# Minibinder vs. *Paenibacillus* N-acetylmuramoyl-L-alanine amidase: what each replacement does

The target is N-acetylmuramoyl-L-alanine amidase from *Paenibacillus*, possibly a single domain of it.

Target sequence: MSAGSFQLQTEGVINGKPHGGHTKTLESNTEASRPLKGKTIVLDPGHGGKDVGSIGGNGTYEKDVTLPTALKVRDKLLEQGATVVMTRDADTTVSLDARTEISQEENADLFISIHFDAFQTSDVYGMTTYYYKPQNQEIAQKIHEQFLEADLLTKDRGVRFGDYHVIRENTKPAVLLELGYISNKDEEIRMQSQSFQDEISTAIASGVVNCLR

Starting minibinder: MSEEFLVTPKDSDRGAWFEVEKGDKVFQFVMKGDKLKGLPPSEGIFDASAEELSKEELEEIYRLILALLAE

Here is the predicted structure of the unmutated complex.
Amino acid sequence: MSAGSFQLQTEGVINGKPHGGHTKTLESNTEASRPLKGKTIVLDPGHGGKDVGSIGGNGTYEKDVTLPTALKVRDKLLEQGATVVMTRDADTTVSLDARTEISQEENADLFISIHFDAFQTSDVYGMTTYYYKPQNQEIAQKIHEQFLEADLLTKDRGVRFGDYHVIRENTKPAVLLELGYISNKDEEIRMQSQSFQDEISTAIASGVVNCLR
Amino acid sequence: MSEEFLVTPKDSDRGAWFEVEKGDKVFQFVMKGDKLKGLPPSEGIFDASAEELSKEELEEIYRLILALLAE
């Protein structure tokens, strides 16, 4: 928003053209202020329904933290002008094939699967961003960098190749996020907090803007 | 007491792969039959990190993975 005049460019036209050409500035500012306008993002909250996912030491189901996290990501992406399609927006069972089919049917510019990792012991922790196809490695890196920029990495487990169905079988650009270990007690508490979900969703949305704008 | 490999299995609809960490270095492997193979499959990008491991280190990783698979 310029402070000088009502227009960022010329005051308009003096002879032969009307002054007050708000249309170009407003139309340009509308598109510039919504950097994901025209982009379709598919968000995939991991697990759901009968598939609870991994279970934390205090009994947290992964499905119950992937969904609220993904919903906050959706809201942040909508604010940036994106069209957002969810593979689920409730506690429902969705097959691996259905998740990738939605991405393809919607002609997604980016598919993002949201998960929380697990291990047999409680001492493993940190965040990993996965890709399968080499052309998606840079997208994974740009999203992961936002976790570092926001100081959200409890441990930087990096950007890695991952043979996960939803990013392997997806014909659209695709990444899978492991946003901490539900098997680690501190991360189990953190992933349930509103503050973490707000911060991580902002970081994810910023990474998407950096990738697609 | 020396630094040891941390081996973490990851599940896929096509079987498990293994992430192997020592210090800041990460290596990824899959078992194909009785052979340990590096990931991602060779298009040149992965092979450099796997080449940093000695034969003795590869044998240790193999034993750790077999122990996990026996659980």
């Amino acid at each position: 928003m310029s402070a000088g005049s009502f227009q960022l460019q010329t005051e308009g036209v003096i002879n032969g053209k009307p002054h007050g050409g708000h249309t170009k500035t407003l139309e340009s500012n509308t598109e510039a202020s919504r950097p994901l306008k025209g982009k379709t993002i598919v968000l995939d909250p991991g697990h759901g329904g009968k598939d609870v996912g991994s279970i934390g030491g205090n009994g947290t189901y992964e499905k119950d933290v992937t969904l609220p996290t993904a919903l906050k990501v959706r809201d942040k992406l909508l604010e940036q002008g994106a069209t957002v399609v969810m593979t689920r927006d409730a506690d429902t069972t969705v097959s691996l094939d259905a998740r990738t089919e939605i991405s393809q049917e919607e002609n997604a510019d980016l598919f993002i699967s949201i998960h929380f990792d697990a291990f047999q012991t409680s001492d493993v922790y940190g965040m990993t961003t996965y890709y399968y196809k080499p052309q998606n490695q840079e997208i994974a890196q740009k999203i992961h960098e936002q976790f570092l920029e926001a100081d959200l990495l409890t441990k930087d487990r990096g950007v890695r190749f991952g043979d996960y169905h939803v990013i392997r079988e997806n014909t659209k650009p695709a990444v899978l996020l492991e946003l901490g270990y539900i098997s680690n007690k501190d991360e189990e508490i953190r992933m349930q907090s509103q503050s973490f979900q707000d911060e991580i969703s902002t970081a994810i949305a910023s990474g998407v803007v950096n990738c697609l704008r | 007491m020396s630094e040891e490999f941390l081996v973490t299995p990851k599940d896929s609809d096509r079987g498990a792969w293994f992430e192997v960490e020592k210090g800041d270095k990460v290596f990824q492997f899959v078992m194909k039959g009785d052979k340990l193979k590096g990931l991602p499959p060779s298009e040149g990008i992965f092979d450099a990190s796997a080449e940093e491991l000695s034969k003795e280190e590869l044998e240790e990783i193999y034993r750790l993975i077999l122990a996990l698979l026996a659980e």

Structures and outcomes alike are computed, not measured, so read every binding effect below as a prediction from a model.

## Strand 1 and the Phe119 contact

Modelled binding by the P9K/S42N/D47I candidate surpasses that of the starting design, our first parent. Pro9, in the binder's first strand, rests against target Phe119, while Lys9 makes only slight contact there. Ser42, in a loop, has no steady partner; Asn42 lightly touches target Tyr131 and Gln137. Position 47, in the same loop, has no steady target contact before or after. Binder Leu68, in helix 2 and not replaced, now rests against Phe119, which may compensate for the weaker contact at position 9. The three replacements arrive together, so none can claim the gain. This candidate becomes the parent.

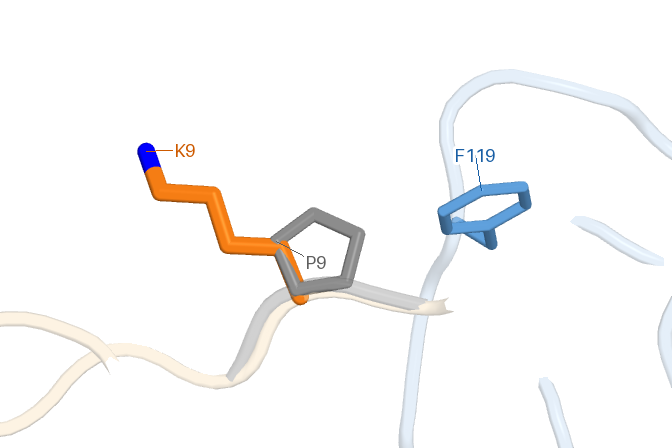
Close-up of P9K beside target Phe119, with the old side chain in gray, the new one in orange and the target in blue. Dashes in these pictures mark polar contacts in a single prediction; the description keeps to bonds found in a majority of the models.

## The Arg14, Trp17 and Glu19 face

For the D11E/R14Y/W17R/Q28R candidate, we'd expect binding to be far weaker than the parent's. In the parent, Asp11 (strand 1) lightly touches target Tyr164. Arg14, in the next loop, hydrogen-bonds to target Tyr132, forms a salt bridge with Asp163 and lies along Arg168 despite the like charge. Trp17 (strand 2) covers target Gly162, Asp163 and Tyr164, and the Gln28 side chain (strand 3) hydrogen-bonds to the backbone of Phe161. The model can't place the new candidate with confidence, so there are no new contacts to read. One likely factor is that tyrosine lacks the positive charge Arg14 offers Asp163. The parent stays.

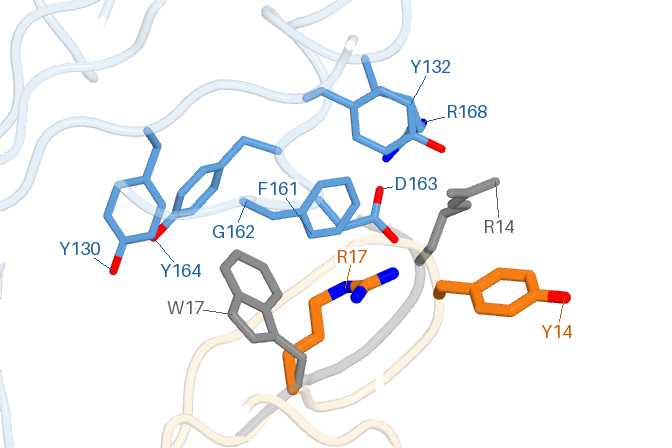
Close-up of R14Y and W17R, laid onto the earlier pose, near target Tyr132, Gly162, Asp163, Tyr164 and Arg168.

The D13S/L39I/L68Y candidate should, by the model, bind the target much less tightly than the parent. Asp13, in the loop after strand 1, contacts and hydrogen-bonds to target His165 and forms a salt bridge with Arg168. Leu39, in a later loop, sits against target Phe161, and Leu68 against Phe119. The candidate gets no trustworthy placement, so what replaces these contacts is unknown. Serine is neutral and can't form Asp13's salt bridge, which probably matters, though the other two replacements may contribute. The parent stays.

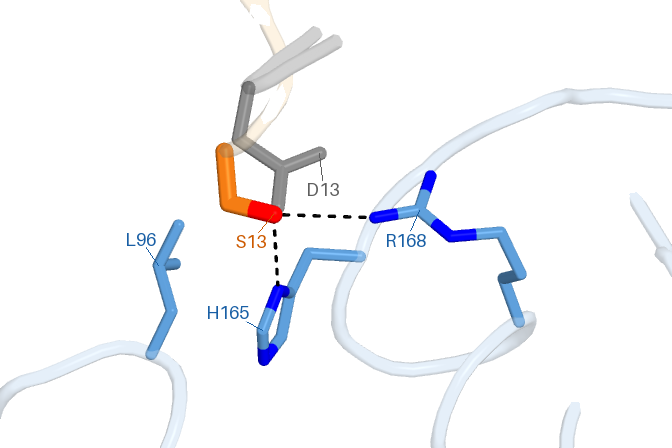
Close-up of D13S near target Leu96, His165 and Arg168.

Logged W17H/E19R/I47D. Predicted affinity for the target: much worse. Trp17 covers the same three target residues as before. Glu19, its neighbor in strand 2, hydrogen-bonds to target Tyr130 and forms a salt bridge with Arg160, touching both. Ile47 has no steady target contact. The binding pose is again uncertain. E19R probably hurts by putting a positive charge where the parent pairs a negative one with Arg160, but W17H changes a contact residue too. The parent stays.

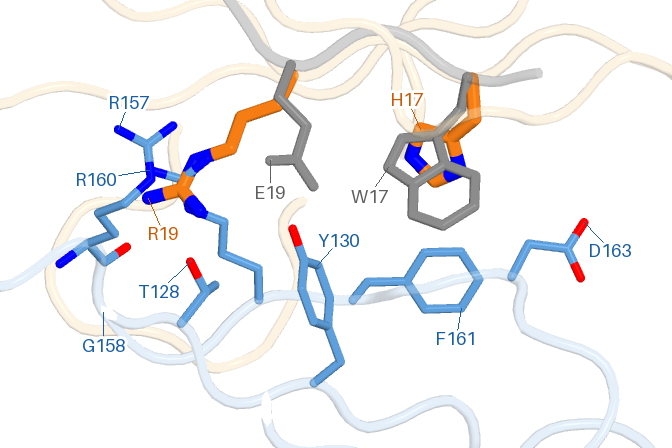
Close-up of E19R and W17H, laid onto the earlier pose, near target Tyr130, Arg160 and Asp163.

Let's talk about E19R/E21Y. It's predicted to hurt binding to the target badly. Glu19 plays the role just described. Glu21, further along strand 2, forms salt bridges with target Lys155, Arg157 and Arg160. No reliable pose comes out for the candidate. Both replacements remove a negative charge facing a basic patch, which is the likely problem, but the pair can't be split. The parent stays.

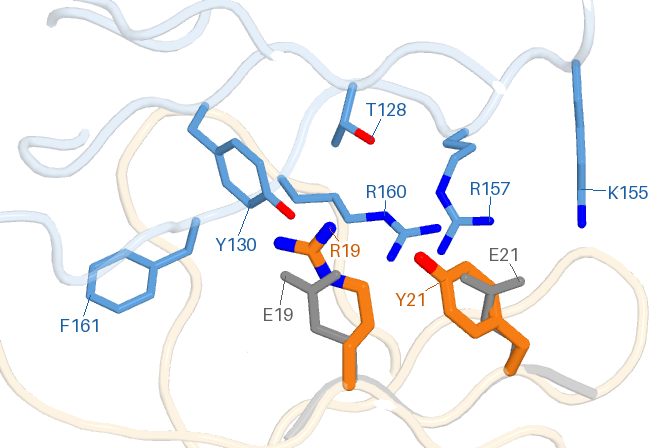
Close-up of E19R and E21Y, laid onto the earlier pose, near target Tyr130, Lys155, Arg157 and Arg160.

Computed binding by the S12D/L39Q candidate resembles that of the parent. The side chain of Ser12, in the loop after strand 1, hydrogen-bonds to the backbone of target Asp163 and rests against Tyr164. Asp12 hydrogen-bonds to the backbone of His165 instead. At position 39, leucine's contact with target Phe161 thins to a light touch with glutamine. Trading one polar contact for another may be why little changes overall. A tie isn't carried forward, so the parent stays.

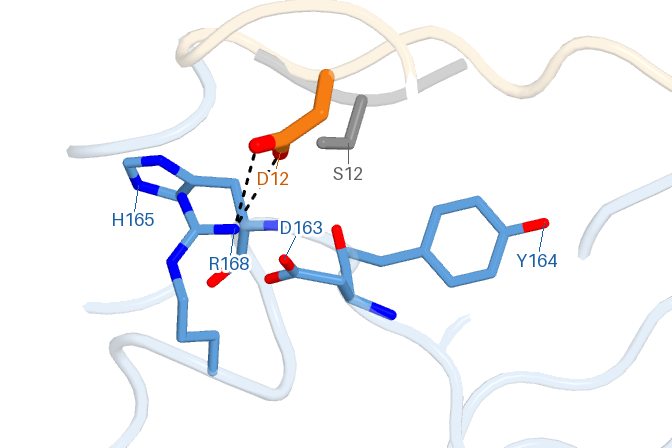
Close-up of S12D near target Asp163, Tyr164, His165 and Arg168.

## The Phe161 loop and the C-terminus

For the K35E/L39M/P40E/E71Q candidate, we'd expect binding to be stronger than the parent's. Position 35, in strand 4, has no steady target contact with either residue. Met39 keeps leucine's place against target Phe161. Next door, Pro40 also rests on Phe161, but Glu40 has no steady partner. At the C-terminus, Glu71 has no steady contact in the parent, while Gln71 hydrogen-bonds to target Gln120. That new bond is a plausible contributor, though nothing here isolates it. This candidate becomes the parent.

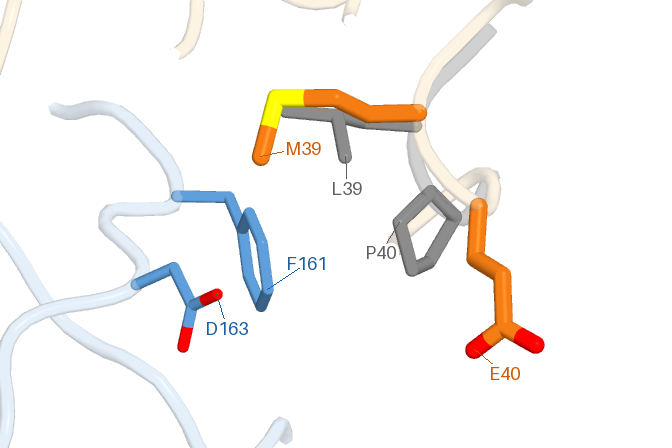
Close-up of L39M and P40E near target Phe161 and Asp163.

The G44N/F46H/L68F/Q71K candidate should, as modelled, bind the target less tightly than the parent. Positions 44 and 46, both in a loop, have no steady target contact before or after. In helix 2, Phe68 rests against target Phe119 just as Leu68 does. At the C-terminus, Lys71 only brushes Gln120, where Gln71 has a hydrogen bond. Losing that bond fits the drop, but four replacements are in play. The parent stays.

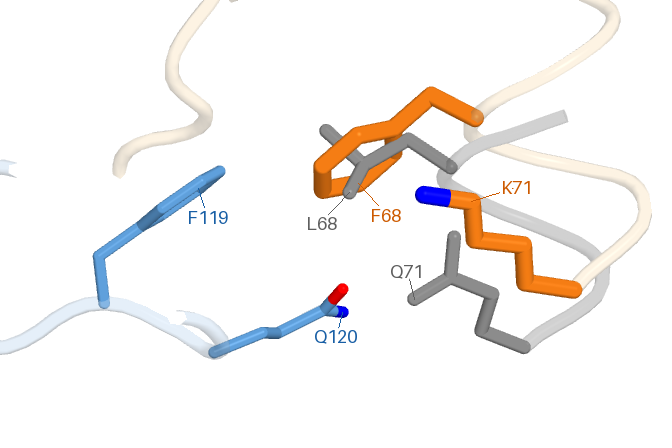
Close-up of L68F and Q71K near target Phe119 and Gln120.

Logged E19A/N42L. Predicted affinity for the target: much worse. Glu19 still holds target Tyr130 and Arg160 in the parent, and Asn42 now rests against Phe161. The model offers no dependable pose for the candidate. Alanine is small and uncharged, so it can't replace Glu19's salt bridge, and that is a likely part of the loss. N42L can't be cleared, since it's never tried alone. The parent stays.

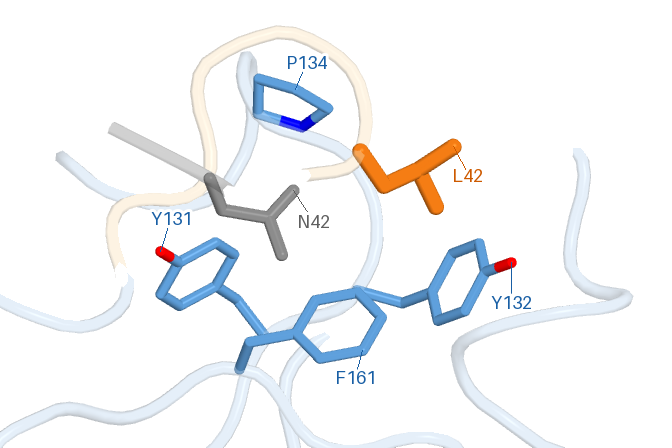
Close-up of N42L, laid onto the earlier pose, near target Tyr131, Tyr132, Pro134 and Phe161.

## Strand 1 again, and the far side of helix 2

Let's talk about T8L/A16P. It's predicted to help binding to the target. Thr8, in strand 1, sits against target Phe119 and Val124, and Leu8 touches the same two. Position 16, at strand 2, has no steady target contact either way. Elsewhere, binder Trp17 gains contact with target Tyr130, while Glu21 loses its salt bridge with Lys155 and Leu68 its contact with Phe119. Leucine is the greasier fit for a nonpolar spot, which may help, but A16P comes along with it. This candidate becomes the parent.

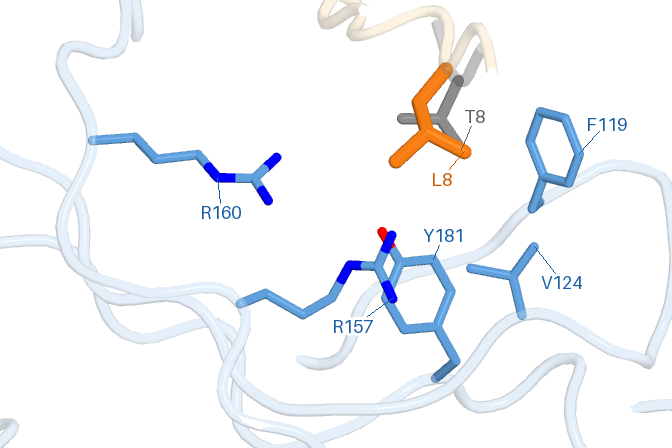
Close-up of T8L near target Phe119 and Val124.

Modelled binding by the K55E/R63E candidate resembles that of the parent. Both positions are in helix 2, and neither has steady target contact before or after, even though both charges flip. The one change noted is at binder Asn42, which gains contact with target Phe161. A tie is reasonable for positions that don't touch the target. The parent stays.

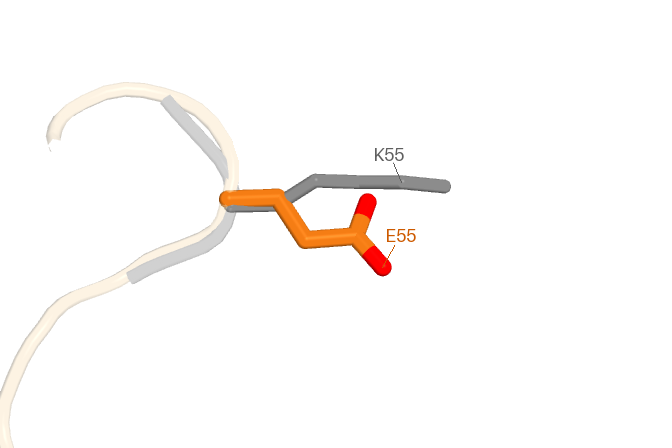
Close-up of K55E, with no target residue close enough to be drawn.

## The loops around His165, Phe161 and Pro134

For the D13H/M39L/P41S candidate, we'd expect binding to be weaker than the parent's. His13 still rests against target His165 and hydrogen-bonds to Arg168, but Asp13's salt bridge with Arg168 is gone. Leu39 keeps methionine's contact with Phe161 but not the one with Asp163. Ser41, in the same loop, stays against Phe161 as Pro41 does. Binder Trp17 also loses target Tyr130. The missing salt bridge is a sensible suspect, not a proven one. The parent stays.

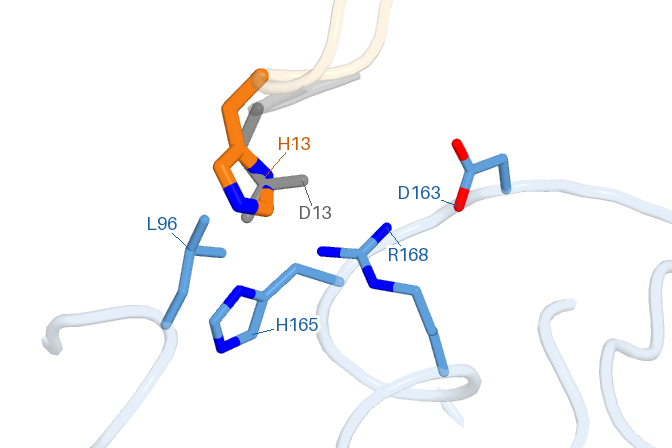
Close-up of D13H near target Leu96, Asp163, His165 and Arg168.

The L6M/D13Y/E21D/M39Y candidate should, by prediction, bind the target far less tightly than the parent. Here the whole pose shifts. In strand 1, Leu6 rests against target Phe119 and Val124, while Met6 lightly touches Asp123 and Val124. Tyr13 lies against Arg168 without aspartate's salt bridge or its contacts with His165. Asp21 pairs with target Lys155 and Arg157, where Glu21 pairs with Arg157 and Arg160. Tyr39 keeps Phe161 but not Asp163.

Unreplaced residues move too. Ser12 trades its hydrogen bond to the Asp163 backbone for simple contact, Arg14 loses its salt bridge with Asp163, and Glu19 gains one with Arg157 but loses its contact with Tyr130. The Gly23 backbone picks up a hydrogen bond to Lys155. The lost charge pairs at Asp13 and Arg14 probably outweigh the gains, but the shift blurs which replacement is to blame. The parent stays.

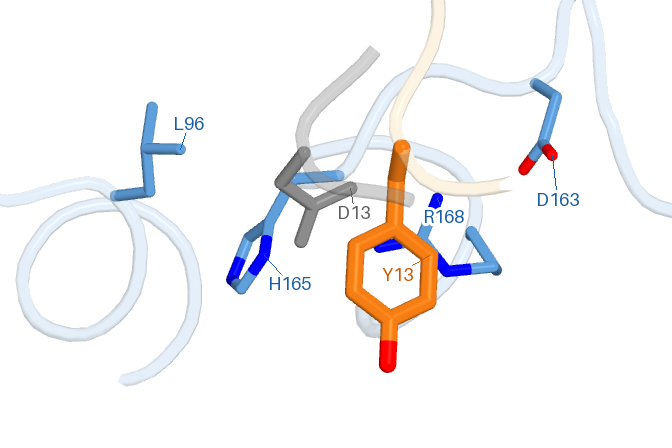
Close-up of D13Y near target Leu96, Asp163, His165 and Arg168.

Logged G33N/N42S. Predicted affinity for the target: maintained. Position 33, in a loop, has no steady target contact with either residue. Asn42 rests against target Pro134, while Ser42 touches and hydrogen-bonds to Tyr131. Both side chains are small and polar, which may be why the swap costs little. The parent stays.

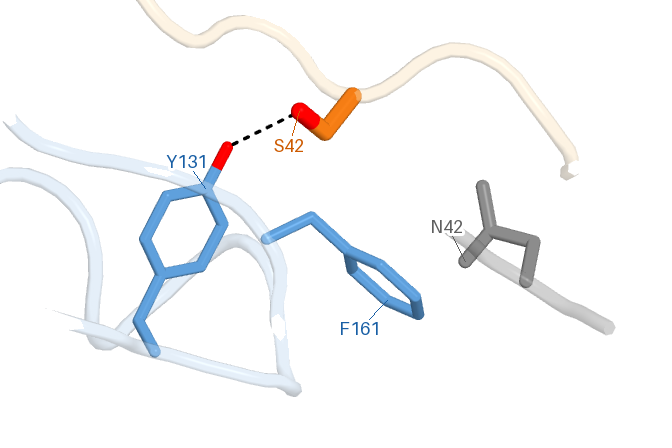
Close-up of N42S, with the old binder laid onto the new pose, near target Tyr131 and Phe161.

## Across the whole face

Let's talk about R14L/E21A/Q28I/M39F. It's predicted to hurt binding to the target badly. Arg14 has its contacts with target Tyr132, Asp163 and Arg168, and Glu21 its salt bridges with Arg157 and Arg160. Gln28 hydrogen-bonds to the Phe161 backbone, and Met39 rests against Phe161 and Asp163. The candidate's pose isn't reliable enough to read. Leucine and alanine can't supply the charges of Arg14 and Glu21, a likely cause, though the four replacements can't be separated. The parent stays.

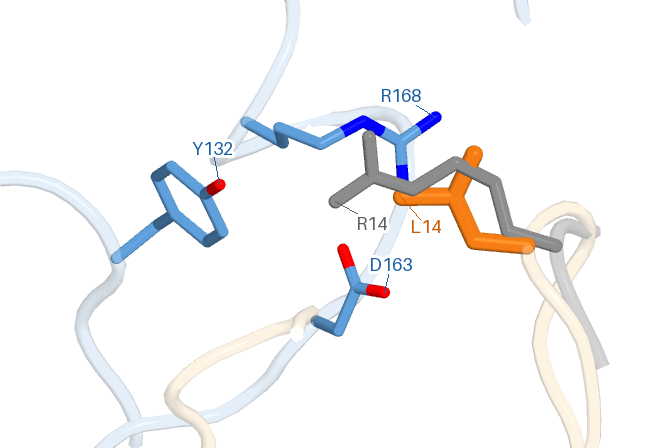
Close-up of R14L, laid onto the earlier pose, near target Tyr132, Asp163 and Arg168.

Computed binding by the L8N/W17L/E40M/E43M candidate trails far behind that of the parent. Leu8 sits against target Phe119 and Val124, and Trp17 spans Tyr130, Gly162, Asp163 and Tyr164. Glu40 only grazes Phe161, and Glu43, in the same loop, has no steady contact. No firm pose emerges. Leucine lacks tryptophan's broad aromatic surface, which probably counts, but L8N also alters a contact residue. The parent stays.

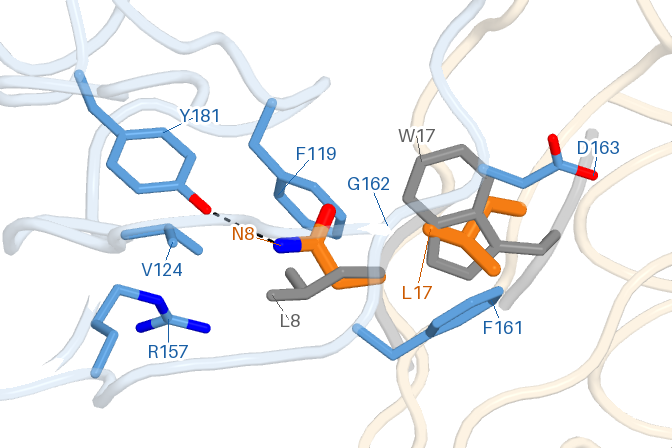
Close-up of W17L and L8N near target Phe119, Val124, Gly162 and Asp163.

For the M31I/G38A/E43N candidate, we'd expect binding to be on par with the parent's. Positions 31 (strand 3) and 38 (strand 4) have no steady target contact before or after. Glu43 has none either, but Asn43 rests against target Pro134. That extra contact brings no visible benefit, and the contacts don't say why. The parent stays.

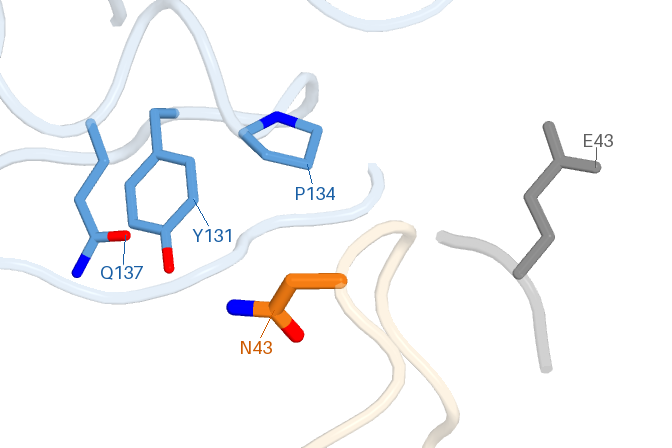
Close-up of E43N, with the old binder laid onto the new pose, near target Tyr131, Pro134 and Gln137.

The K10E/E19R/E21R/E40L candidate should, as modelled, bind the target far less tightly than the parent. Lys10, in strand 1, forms a salt bridge with target Asp117 and a hydrogen bond to Tyr181. Glu19 and Glu21 pair with the target's arginines, and Glu40 barely reaches Phe161. The new pose can't be trusted. Three salt-bridging residues reverse their charge here, so repulsion is the likely trouble, though no single one can be blamed. The parent stays.

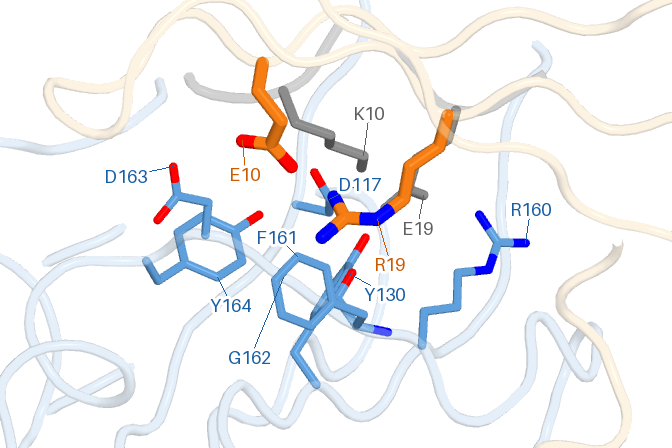
Close-up of E19R and K10E, laid onto the earlier pose, near target Asp117, Tyr130 and Arg160.

## The best design

The best design overall is the T8L/A16P candidate, which also carries P9K, S42N, D47I, K35E, L39M, P40E and E71Q. It is predicted to bind far better than the starting design.

Final minibinder: MSEEFLVLKKDSDRGPWFEVEKGDKVFQFVMKGDELKGMEPNEGIFIASAEELSKEELEEIYRLILALLAQ

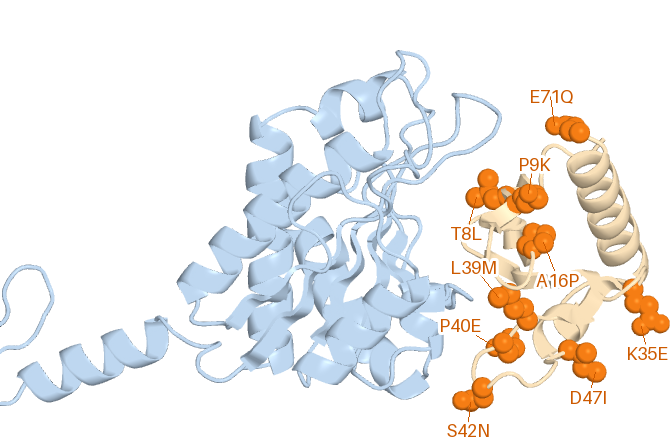
The whole final complex, with the target in pale blue, the binder in pale orange and the side chains that differ from the start as orange spheres.

## What this target wants from a binder

The predictions favor matching charges across strands 1 and 2 and the loop between them. That means a positive residue at 10 for target Asp117, a negative one at 13 for Arg168, a positive one at 14 for Asp163, and glutamates at 19 and 21 for the target's arginines. Every candidate that neutralizes or reverses one of these is predicted to do worse, usually by a lot. Even the charge-keeping E21D sits in a candidate that falls far behind. All of these come in combinations, so the cost of each alone stays open.

Position 17 appears to want tryptophan's large aromatic surface, as arginine, histidine and leucine all appear in candidates that fall far behind. Gln28 is worth keeping for its bond to the Phe161 backbone, though its two replacements never come alone.

Near target Phe119 and Val124, greasy side chains at 6 and 8 look best, with leucine at both in the final design. Position 39 suits methionine against Phe161. Glutamine there sits in a tie, while the bulkier aromatics appear only in candidates that lose badly. Glutamine at 71 looks better than lysine for reaching Gln120, again with other changes alongside.

There is more freedom at 12 and 42, where small polar swaps hold level, and at sites off the interface such as 55 and 63. The main thing to avoid is trading away a charged or aromatic contact residue in the hope that a different chemistry will fill the gap.